Side-chain changes in a nanobody against a Ralstonia DUF3757 protein

The target was a DUF3757 domain-containing protein from Ralstonia: MRKSVTIMLVTLCSTAYAAIGTAGSTVDYCPKIADIQQTHSIYRANTNAGGEWLGIASSGSSGAIVQFDSAMIYPDQHGNAANATVGKCSYRLNSGMVDLRYQPGTTPEPRVSVTSPNVWERREGPFGLVFLECKQGDPQACKFTVNK

The starting binder was a nanobody: QVQLVESGGGLVQAGGSLRLSCAASGFTDLIASVAWFRRAPGKEREFVAAIILIIGYTYYADSVKGRFTISRDHAKNTVSLQMNSLRPEDTAVYYCAANVQFSVNGPKEDVYSYWGQGTRVTVSA

Computed backbone of the complex, before any changes:
């Protein structure tokens, strides 16, 4: 309580703050390994926008997360990366992989915009599906902005 | 974790229609894609159709394109395969399959970690 309030008040001198940014958007990203909690085959992390990243290791995949692998975002049907859907953040386990899904079960599905286009590369996947892939060492470099 | 049960198989005359359903339970919000595969007598199991759930995109084998439609029911826990203009070569055991991890190997069986037991479809001449 105290620490949060104090920080906000300092920024108000600003300027205050044309805290216009609050009307906008939340920047989100793939969670750091240290922020991912594992319970059996279930992997969880908080999102910045409230809610959680959630994944389940399929048969044959198990163990602790050892490395971030990549992130995937689907542009809309017109190729628009400003109205996209988060596909996954993928991590390598001791054995196999796990995909963390962004706020699964949310209706309507969250829409996002690519925030750092220099780290998102266009790829073509199965069935000719176009997606954006981020393969960075730091999962938090795979950023996107949650649309309102 | 994810369990799949197919229904809707049976005997139908050529030119007829049949609707298969795949009911999912368990961690259903984590299902990335659902596919139908089929195995005809004496043949290997082959891809029929798939849907990527979070974006609703659908894909079909060339042999069924225009005749079969995969869809997600409003109940969100079921995926259906509407099969129209059926032919004797559509006779097979049909399997529902699901994956909680998206893979770039899409139409191949090893992409899918969860499988139903299958439902038989017989199309008489």
């Amino acid at each position: 309580m105290r620490k949060s309030v104090t920080i906000m008040l300092v920024t108000l001198c600003s300027t205050a703050y044309a805290a216009i940014g609050t009307a906008g958007s939340t920047v989100d990203y793939c969670p750091k390994i240290a922020d991912i909690q594992q319970t059996h085959s279930i992997y969880r992390a908080n999102t910045n926008a409230g809610g959680e990243w959630l994944g389940i290791a399929s048969s044959g995949s198990s163990g602790a997360i050892v490395q971030f692998d990549s992130a995937m975002i689907y542009p809309d049907q017109h190729g628009n990366a400003a109205n996209a859907t988060v596909g996954k953040c993928s991590y390598r386990l001791n054995s196999g992989m796990v995909d963390l899904r962004y706020q699964p079960g949310t209706t309507p599905e969250p829409r996002v915009s690519v925030t750092s286009p220099n780290v998102w590369e266009r790829r073509e996947g199965p069935f000719g599906l176009v997606f954006l892939e981020c393969k960075q060492g730091d999962p938090q470099a795979c950023k996107f902005t949650v649309n309102k | 974790q994810v369990q799949l049960v197919e229904s809707g198989g049976g005997l139908v005359q050529a030119g007829g229609s049949l609707r298969l359903s795949c009911a999912a339970s368990g961690f259903t919000d984590l299902i990335a894609s659902v596919a139908w595969f089929r195995r005809a007598p004496g043949k290997e199991r082959e891809f029929v159709a798939a849907i990527i759930l979070i974006i609703g995109y659908t894909y079909y084998a060339d042999s069924v394109k225009g005749r079969f439609t995969i869809s997600r029911d409003h109940a969100k826990n079921t995926v259906s395969l509407q099969m129209n203009s059926l032919r004797p070569e559509d006779t097979a055991v049909y399997y529902c399959a699901a994956n909680v991890q998206f893979s770039v190997n899409g139409p191949k069986e090893d992409v899918y970690s969860y499988w139903g037991q299958g439902t038989r479809v017989t199309v008489s001449a």

The site consisted of several target strands and their adjoining loops. The binder's CDR1 lay against target Leu54 to Ile56, Arg101 and Pro104, while CDR2 covered target Tyr74, Thr85, Phe127 and Leu129. CDR3 formed hydrogen bonds with target Ser58, Lys88, Met97 and Asp99. Numbering runs sequentially along each chain, without an antibody scheme.

Nothing here was measured; every structure and outcome is a computed prediction. Each candidate was built on and compared with the incumbent, the best design up to that point.

The first candidate, I55V/Y57T, shortened two CDR2 side chains. Ile55 had rested on target Tyr74, Thr85 and Leu129, and Tyr57 on that same leucine. Predicted binding was greatly reduced. Val55 no longer reached target Thr85, and Thr57 only grazed target Leu129, suggesting that the smaller pair left this patch poorly covered.

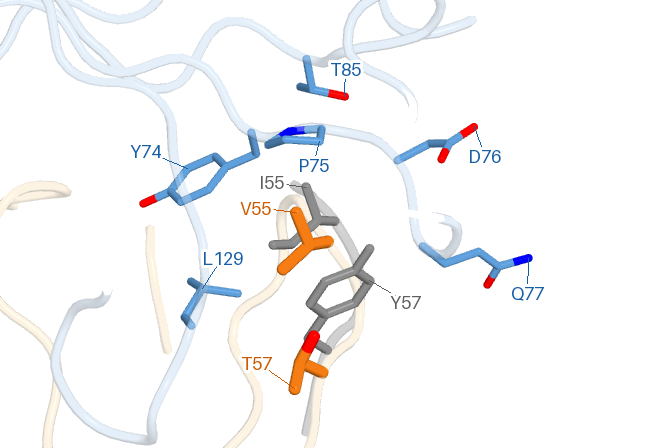
I55V/Y57T near target Tyr74, Thr85 and Leu129, with old side chains gray, new ones orange and target residues blue. Throughout, dashed lines are the polar contacts of just the one model drawn; some don't hold up in repeat predictions, and the text doesn't count them.

T28V/Y57R altered Thr28, which had no lasting target contact, and Tyr57, which lay on target Leu129. This candidate outperformed the start in silico and became the incumbent. Arg57 kept the leucine contact and hydrogen-bonded to the backbone of target Pro75 and Asp76, while Val28 stayed out of the interface. Arginine's long reach may have helped, although neither change was tested alone.

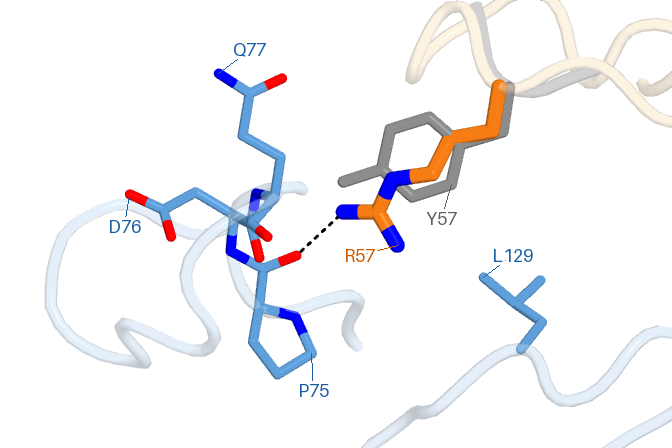
Y57R beside target Pro75, Asp76 and Leu129.

Next came I55W/Q101T/F102L. In the incumbent, Ile55 touched target Tyr74, Thr85 and Leu129, Gln101 touched target Asp99, and Phe102 sat against target Tyr74, Gly87, Lys88 and Arg101. By the model, the candidate was far less likely to bind. Trp55 lost target Thr85, and Leu102 lost both target Arg101 and a backbone hydrogen bond to target Asp99. The binder's Ile54 also shed contacts, so the bulky tryptophan may have displaced CDR2.

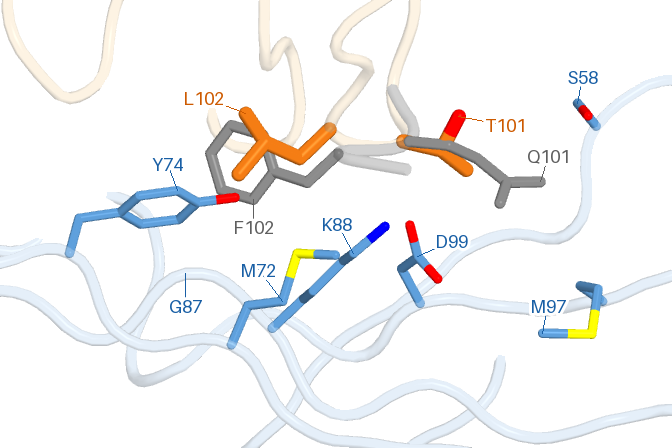
F102L and Q101T among target Tyr74, Lys88, Met97 and Asp99.

V28T/G106V restored threonine at a position without steady contacts and replaced Gly106, which brushed target Pro126 and Phe127. It underperformed badly in silico, and the binder could not be placed reliably. Since the starting design had docked with Thr28, suspicion fell on Val106. Glycine permits tight turns that a branched residue can strain.

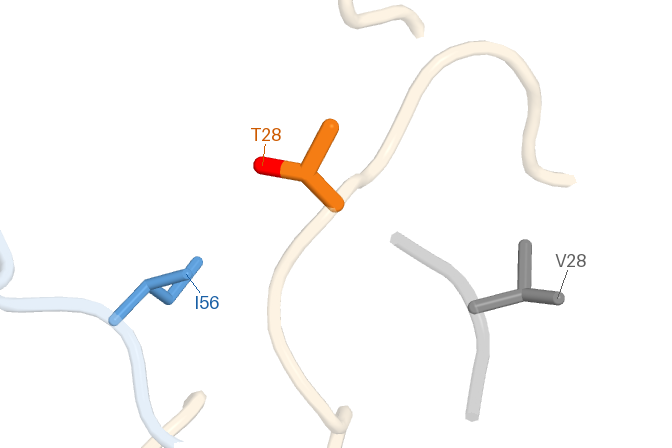
V28T near target Ile56, with the variant laid onto the incumbent's pose.

V100A/F102I changed Val100, which leaned on target Ile56, and Phe102, in its seat by target Tyr74, Gly87, Lys88 and Arg101. Predicted binding was reduced. Ala100 made no lasting contact, and Ile102 lost target Arg101 while keeping the backbone bond to target Asp99. Either loss of packing could have contributed.

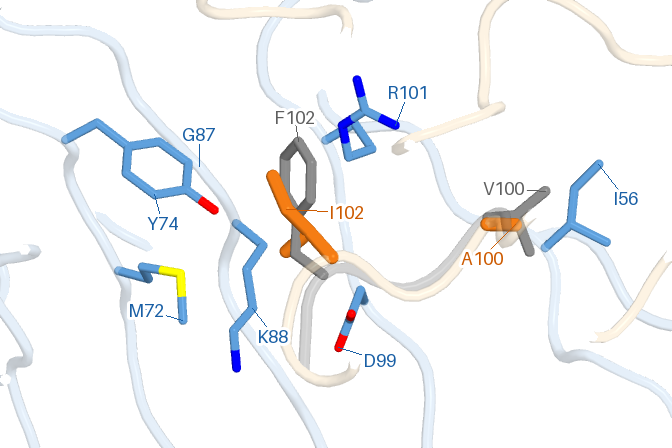
V100A/F102I with target Ile56, Tyr74, Asp99 and Arg101.

F102N/S103D/G106V replaced the same phenylalanine along with two lightly engaged residues: Ser103, near target Met72, Lys88 and Asp99, and Gly106, near target Pro126 and Phe127. The model rated this candidate much less likely to bind and gave no dependable complex. Lost hydrophobic surface, an acid close to target Asp99 and the recurring Val106 were all plausible causes.

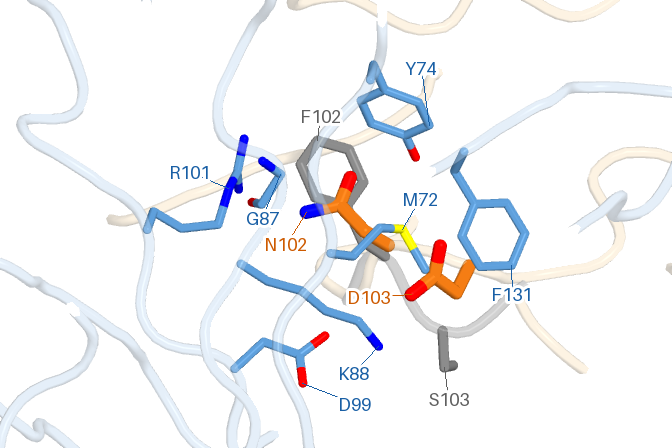
F102N and S103D superimposed on the incumbent's pose, near target Met72, Lys88 and Asp99.

I31L/F102V/V104Y also removed Phe102 from its contacts around target Lys88. Of the other two residues, Ile31 had skimmed target Arg101 and Val104 had rested on target Pro126. Predicted binding improved, and all three changes were carried forward. Leu31 made a backbone hydrogen bond to target Arg101. Val102 exchanged target Gly87 for Met72 and kept the other contacts, whereas Tyr104 touched the target only lightly. Unlike leucine and isoleucine in earlier candidates, valine retained target Arg101, which hinted at a better fit without isolating its contribution.

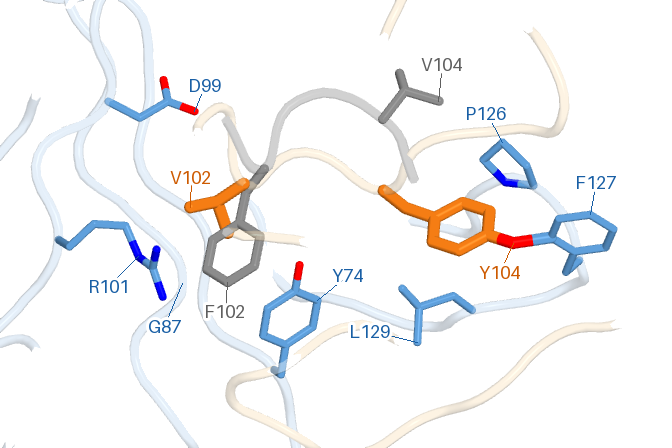
F102V and V104Y with target Tyr74, Asp99, Arg101 and Pro126.

D29I/Y104P replaced Asp29, which lay on target Pro104 and Gly105, and the binder's Tyr104, in glancing contact with target Met72 and Pro126. Predicted binding was essentially unchanged, so the incumbent stayed. Ile29 met the same two residues, and the new proline had no steady partner. The charge at binder position 29 therefore seemed dispensable.

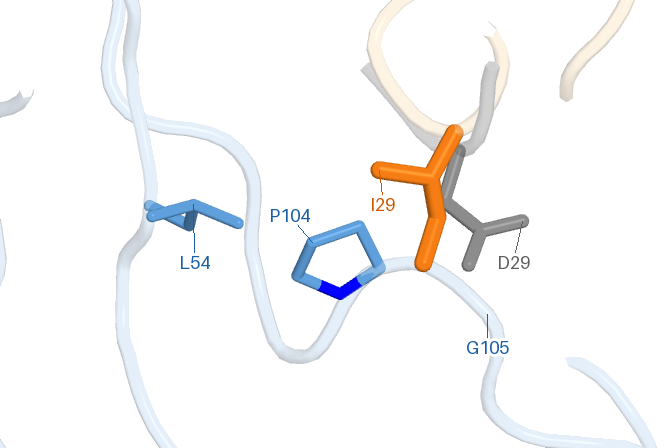
D29I beside target Leu54, Pro104 and Gly105.

In R57Y/P107Q, the outgoing Arg57 had bonded to the backbone of target Asp76 and touched target Gln77, while Pro107 had sat on target Phe127. The pair outperformed the incumbent in silico and replaced it. Tyr57 lay against target Leu129 and hydrogen-bonded to the backbone of target Phe127 and Leu129, and Gln107 kept the proline's contact. Tyrosine had lacked those bonds in the start, so its value may have depended on the surrounding changes. The gain could also have come from Gln107.

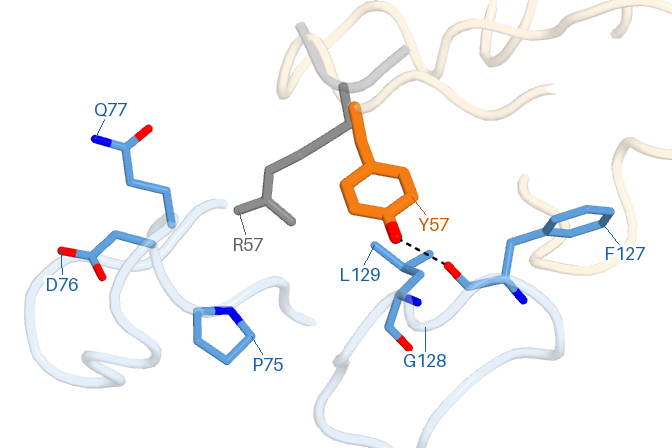
R57Y with target Asp76, Gln77, Phe127 and Leu129.

D29S/Q107I exchanged Asp29, on target Pro104 and Gly105, and Gln107, on target Phe127. By the model, it was about as likely to bind as the incumbent, and it was not kept. Ser29 retained only target Pro104, and Ile107 still met target Phe127. Both positions appeared to accept quite different chemistry.

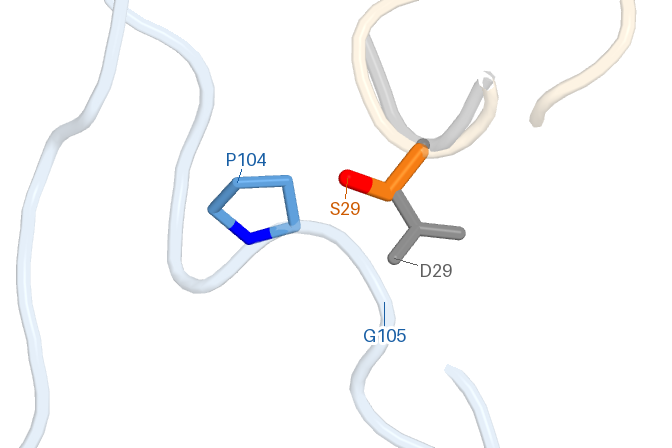
D29S next to target Pro104 and Gly105.

Y104N/Y114F altered two binder tyrosines. Tyr104 by now rested on target Pro126 and Phe131, and Tyr114 just reached target Ser58. The candidate ran level in silico, leaving the incumbent in place. Asn104 kept target Phe131 and hydrogen-bonded to target Tyr74, while Phe114 had no stable contact. Gains around target Tyr74 may have offset losses elsewhere, including a bond to the backbone of target Leu129.

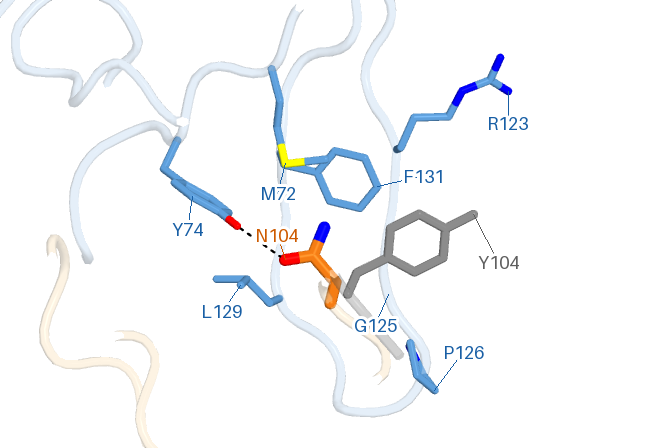
Y104N among target Tyr74, Pro126 and Phe131.

A32D/S113R put charges in place of Ala32, which grazed target Arg101, and Ser113, which hydrogen-bonded to target Ser58. The result was less likely to bind, by the model. Asp32 formed a salt bridge with target Arg101, but Arg113 touched target Ser58 without the hydrogen bond. Charged groups pay a price for shedding water, and the bridge may not have covered both that cost and the lost bond.

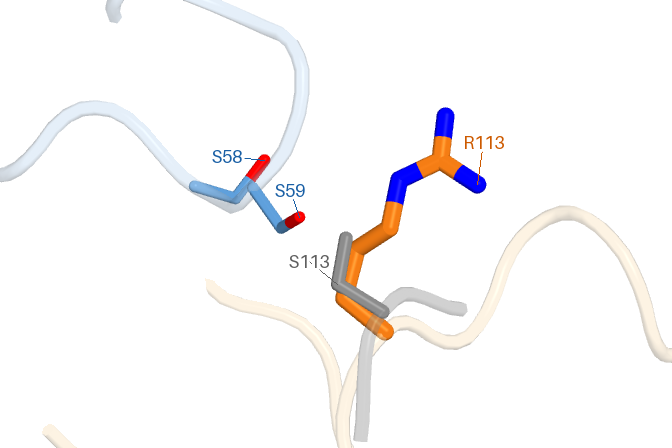
S113R beside target Ser58 and Ser59.

L31E/Y104L changed Leu31, whose backbone bonded to target Arg101, and Tyr104, on target Pro126 and Phe131. Predicted binding fell sharply, and no trustworthy arrangement emerged. Because binder position 104 had tolerated proline and asparagine, the glutamate was the likelier cause, perhaps by unsettling CDR1.

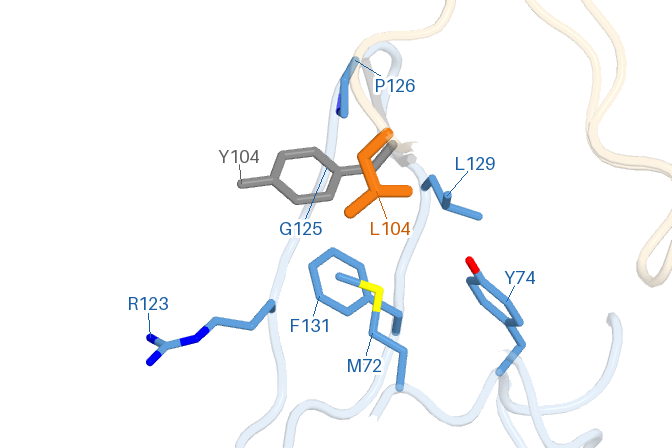
Y104L with target Tyr74, Pro126 and Phe131.

L30E/A32R stayed within CDR1. Leu30 had nestled among target Leu54, Gly55, Ile56, Arg101 and Pro104, with a backbone bond to the arginine, which Ala32 also brushed. This candidate underperformed severely in silico and had no reliable placement. Glutamate probably suited the largely nonpolar patch poorly, and Arg32 may have been repelled by target Arg101.

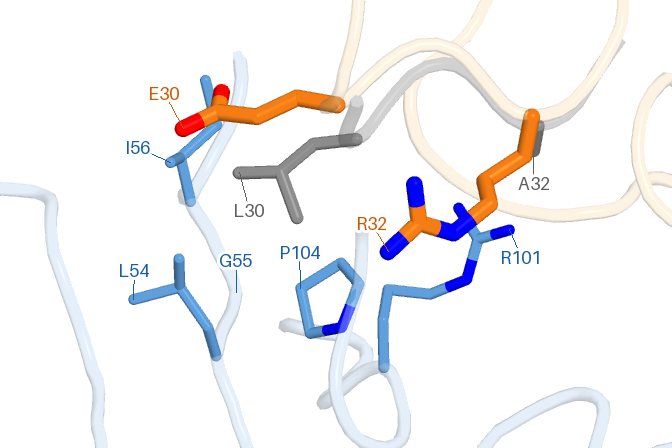
L30E/A32R laid onto the incumbent's pose, by target Leu54, Ile56 and Arg101.

Y57V/V102K/Q107Y spanned two loops. Tyr57 had bonded to the backbone of target Phe127 and Leu129, Val102 had contacted target Met72, Lys88 and Arg101, and Gln107 had touched target Phe127. By the model, binding became far less likely. Val57 lost contact with the target, and Lys102 lost target Met72, Arg101 and a backbone bond to target Lys88, though Tyr107 kept its partner. The short reach of Val57 and a positive charge beside target Lys88 were both reasonable explanations.

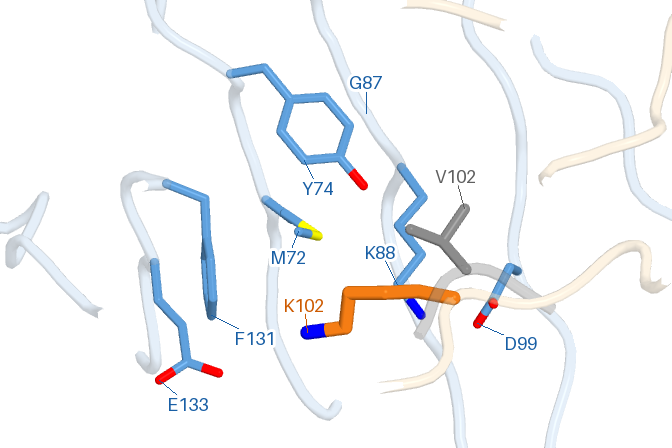
V102K among target Met72, Tyr74, Lys88 and Asp99.

L31I/I54V changed Leu31, backbone-bonded to target Arg101, and Ile54, which lay on target Tyr74, Thr85 and Glu109. Predicted binding held about steady, and the incumbent was retained. Val54 kept all of those partners, while Ile31 only skimmed target Arg101. The bond from position 31 was apparently not essential, or new contacts with target Ala57 and Ser58 made up for it.

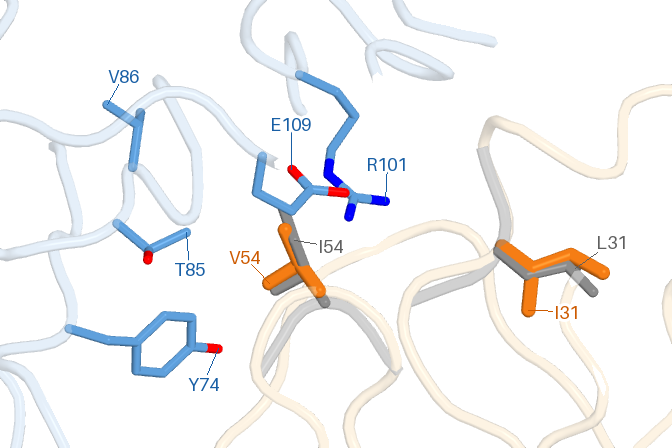
L31I/I54V with target Tyr74, Thr85, Arg101 and Glu109.

F27S/L30N/A32S placed polar residues at Phe27, which touched target Ile56, at Leu30, in the patch from target Leu54 to Ile56, and at Ala32, near target Arg101. Predicted binding was heavily reduced, with no credible complex to inspect. As no charge had been added, the loss of hydrophobic side chains from CDR1 seemed the simplest explanation.

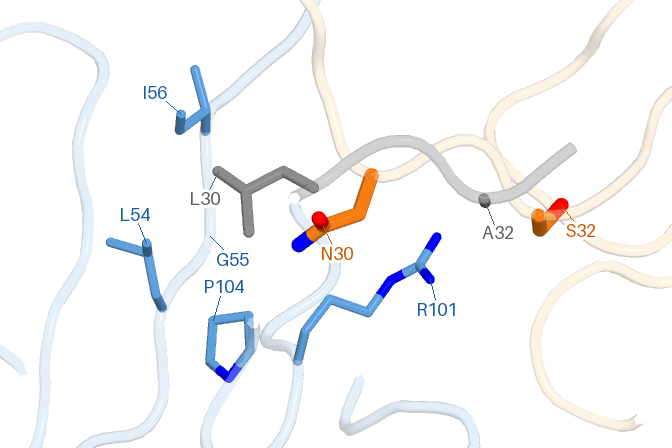
L30N and A32S overlaid on the incumbent's pose, near target Leu54, Ile56 and Arg101.

The best design overall was the incumbent established by R57Y/P107Q: QVQLVESGGGLVQAGGSLRLSCAASGFVDLLASVAWFRRAPGKEREFVAAIILIIGYTYYADSVKGRFTISRDHAKNTVSLQMNSLRPEDTAVYYCAANVQVSYNGQKEDVYSYWGQGTRVTVSA

It differed from the start by T28V/I31L/F102V/V104Y/P107Q, with position 57 back at tyrosine. It far outperformed the start in silico, and its interface was predicted with confidence.

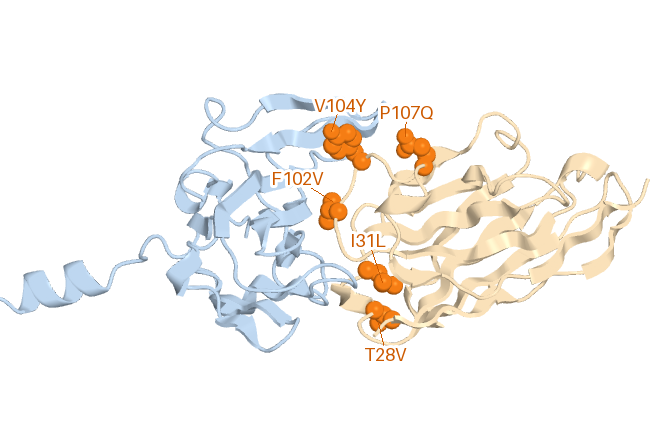
The final complex, with the target pale blue, the binder pale orange and side chains that differ from the start as orange spheres.

Taken together, the predictions favored hydrophobic packing supported by backbone hydrogen bonds, although grouped changes left each position's role an inference. In CDR1, they favored Phe27 and Leu30 over the patch around target Ile56, with leucine or isoleucine at 31. In CDR2, they favored isoleucine or valine at 54 and isoleucine at 55 against target Tyr74 and Thr85, plus a long hydrogen-bond donor at 57, tyrosine in the best design. In CDR3, the preferred arrangement had Val100 on target Ile56, Gln101 by target Met97 and Asp99, a compact nonpolar Val102 with backbone bonds to target Lys88 and Asp99, glycine at 106, and Ser113 bonded to target Ser58.

Binder positions 29, 104 and 107 left room for variety. The predictions weighed against combinations that made position 30 polar, put a charge at 31, 32, 102 or 113, resized Ile55, shortened 57 or 100, or replaced Gly106 with valine.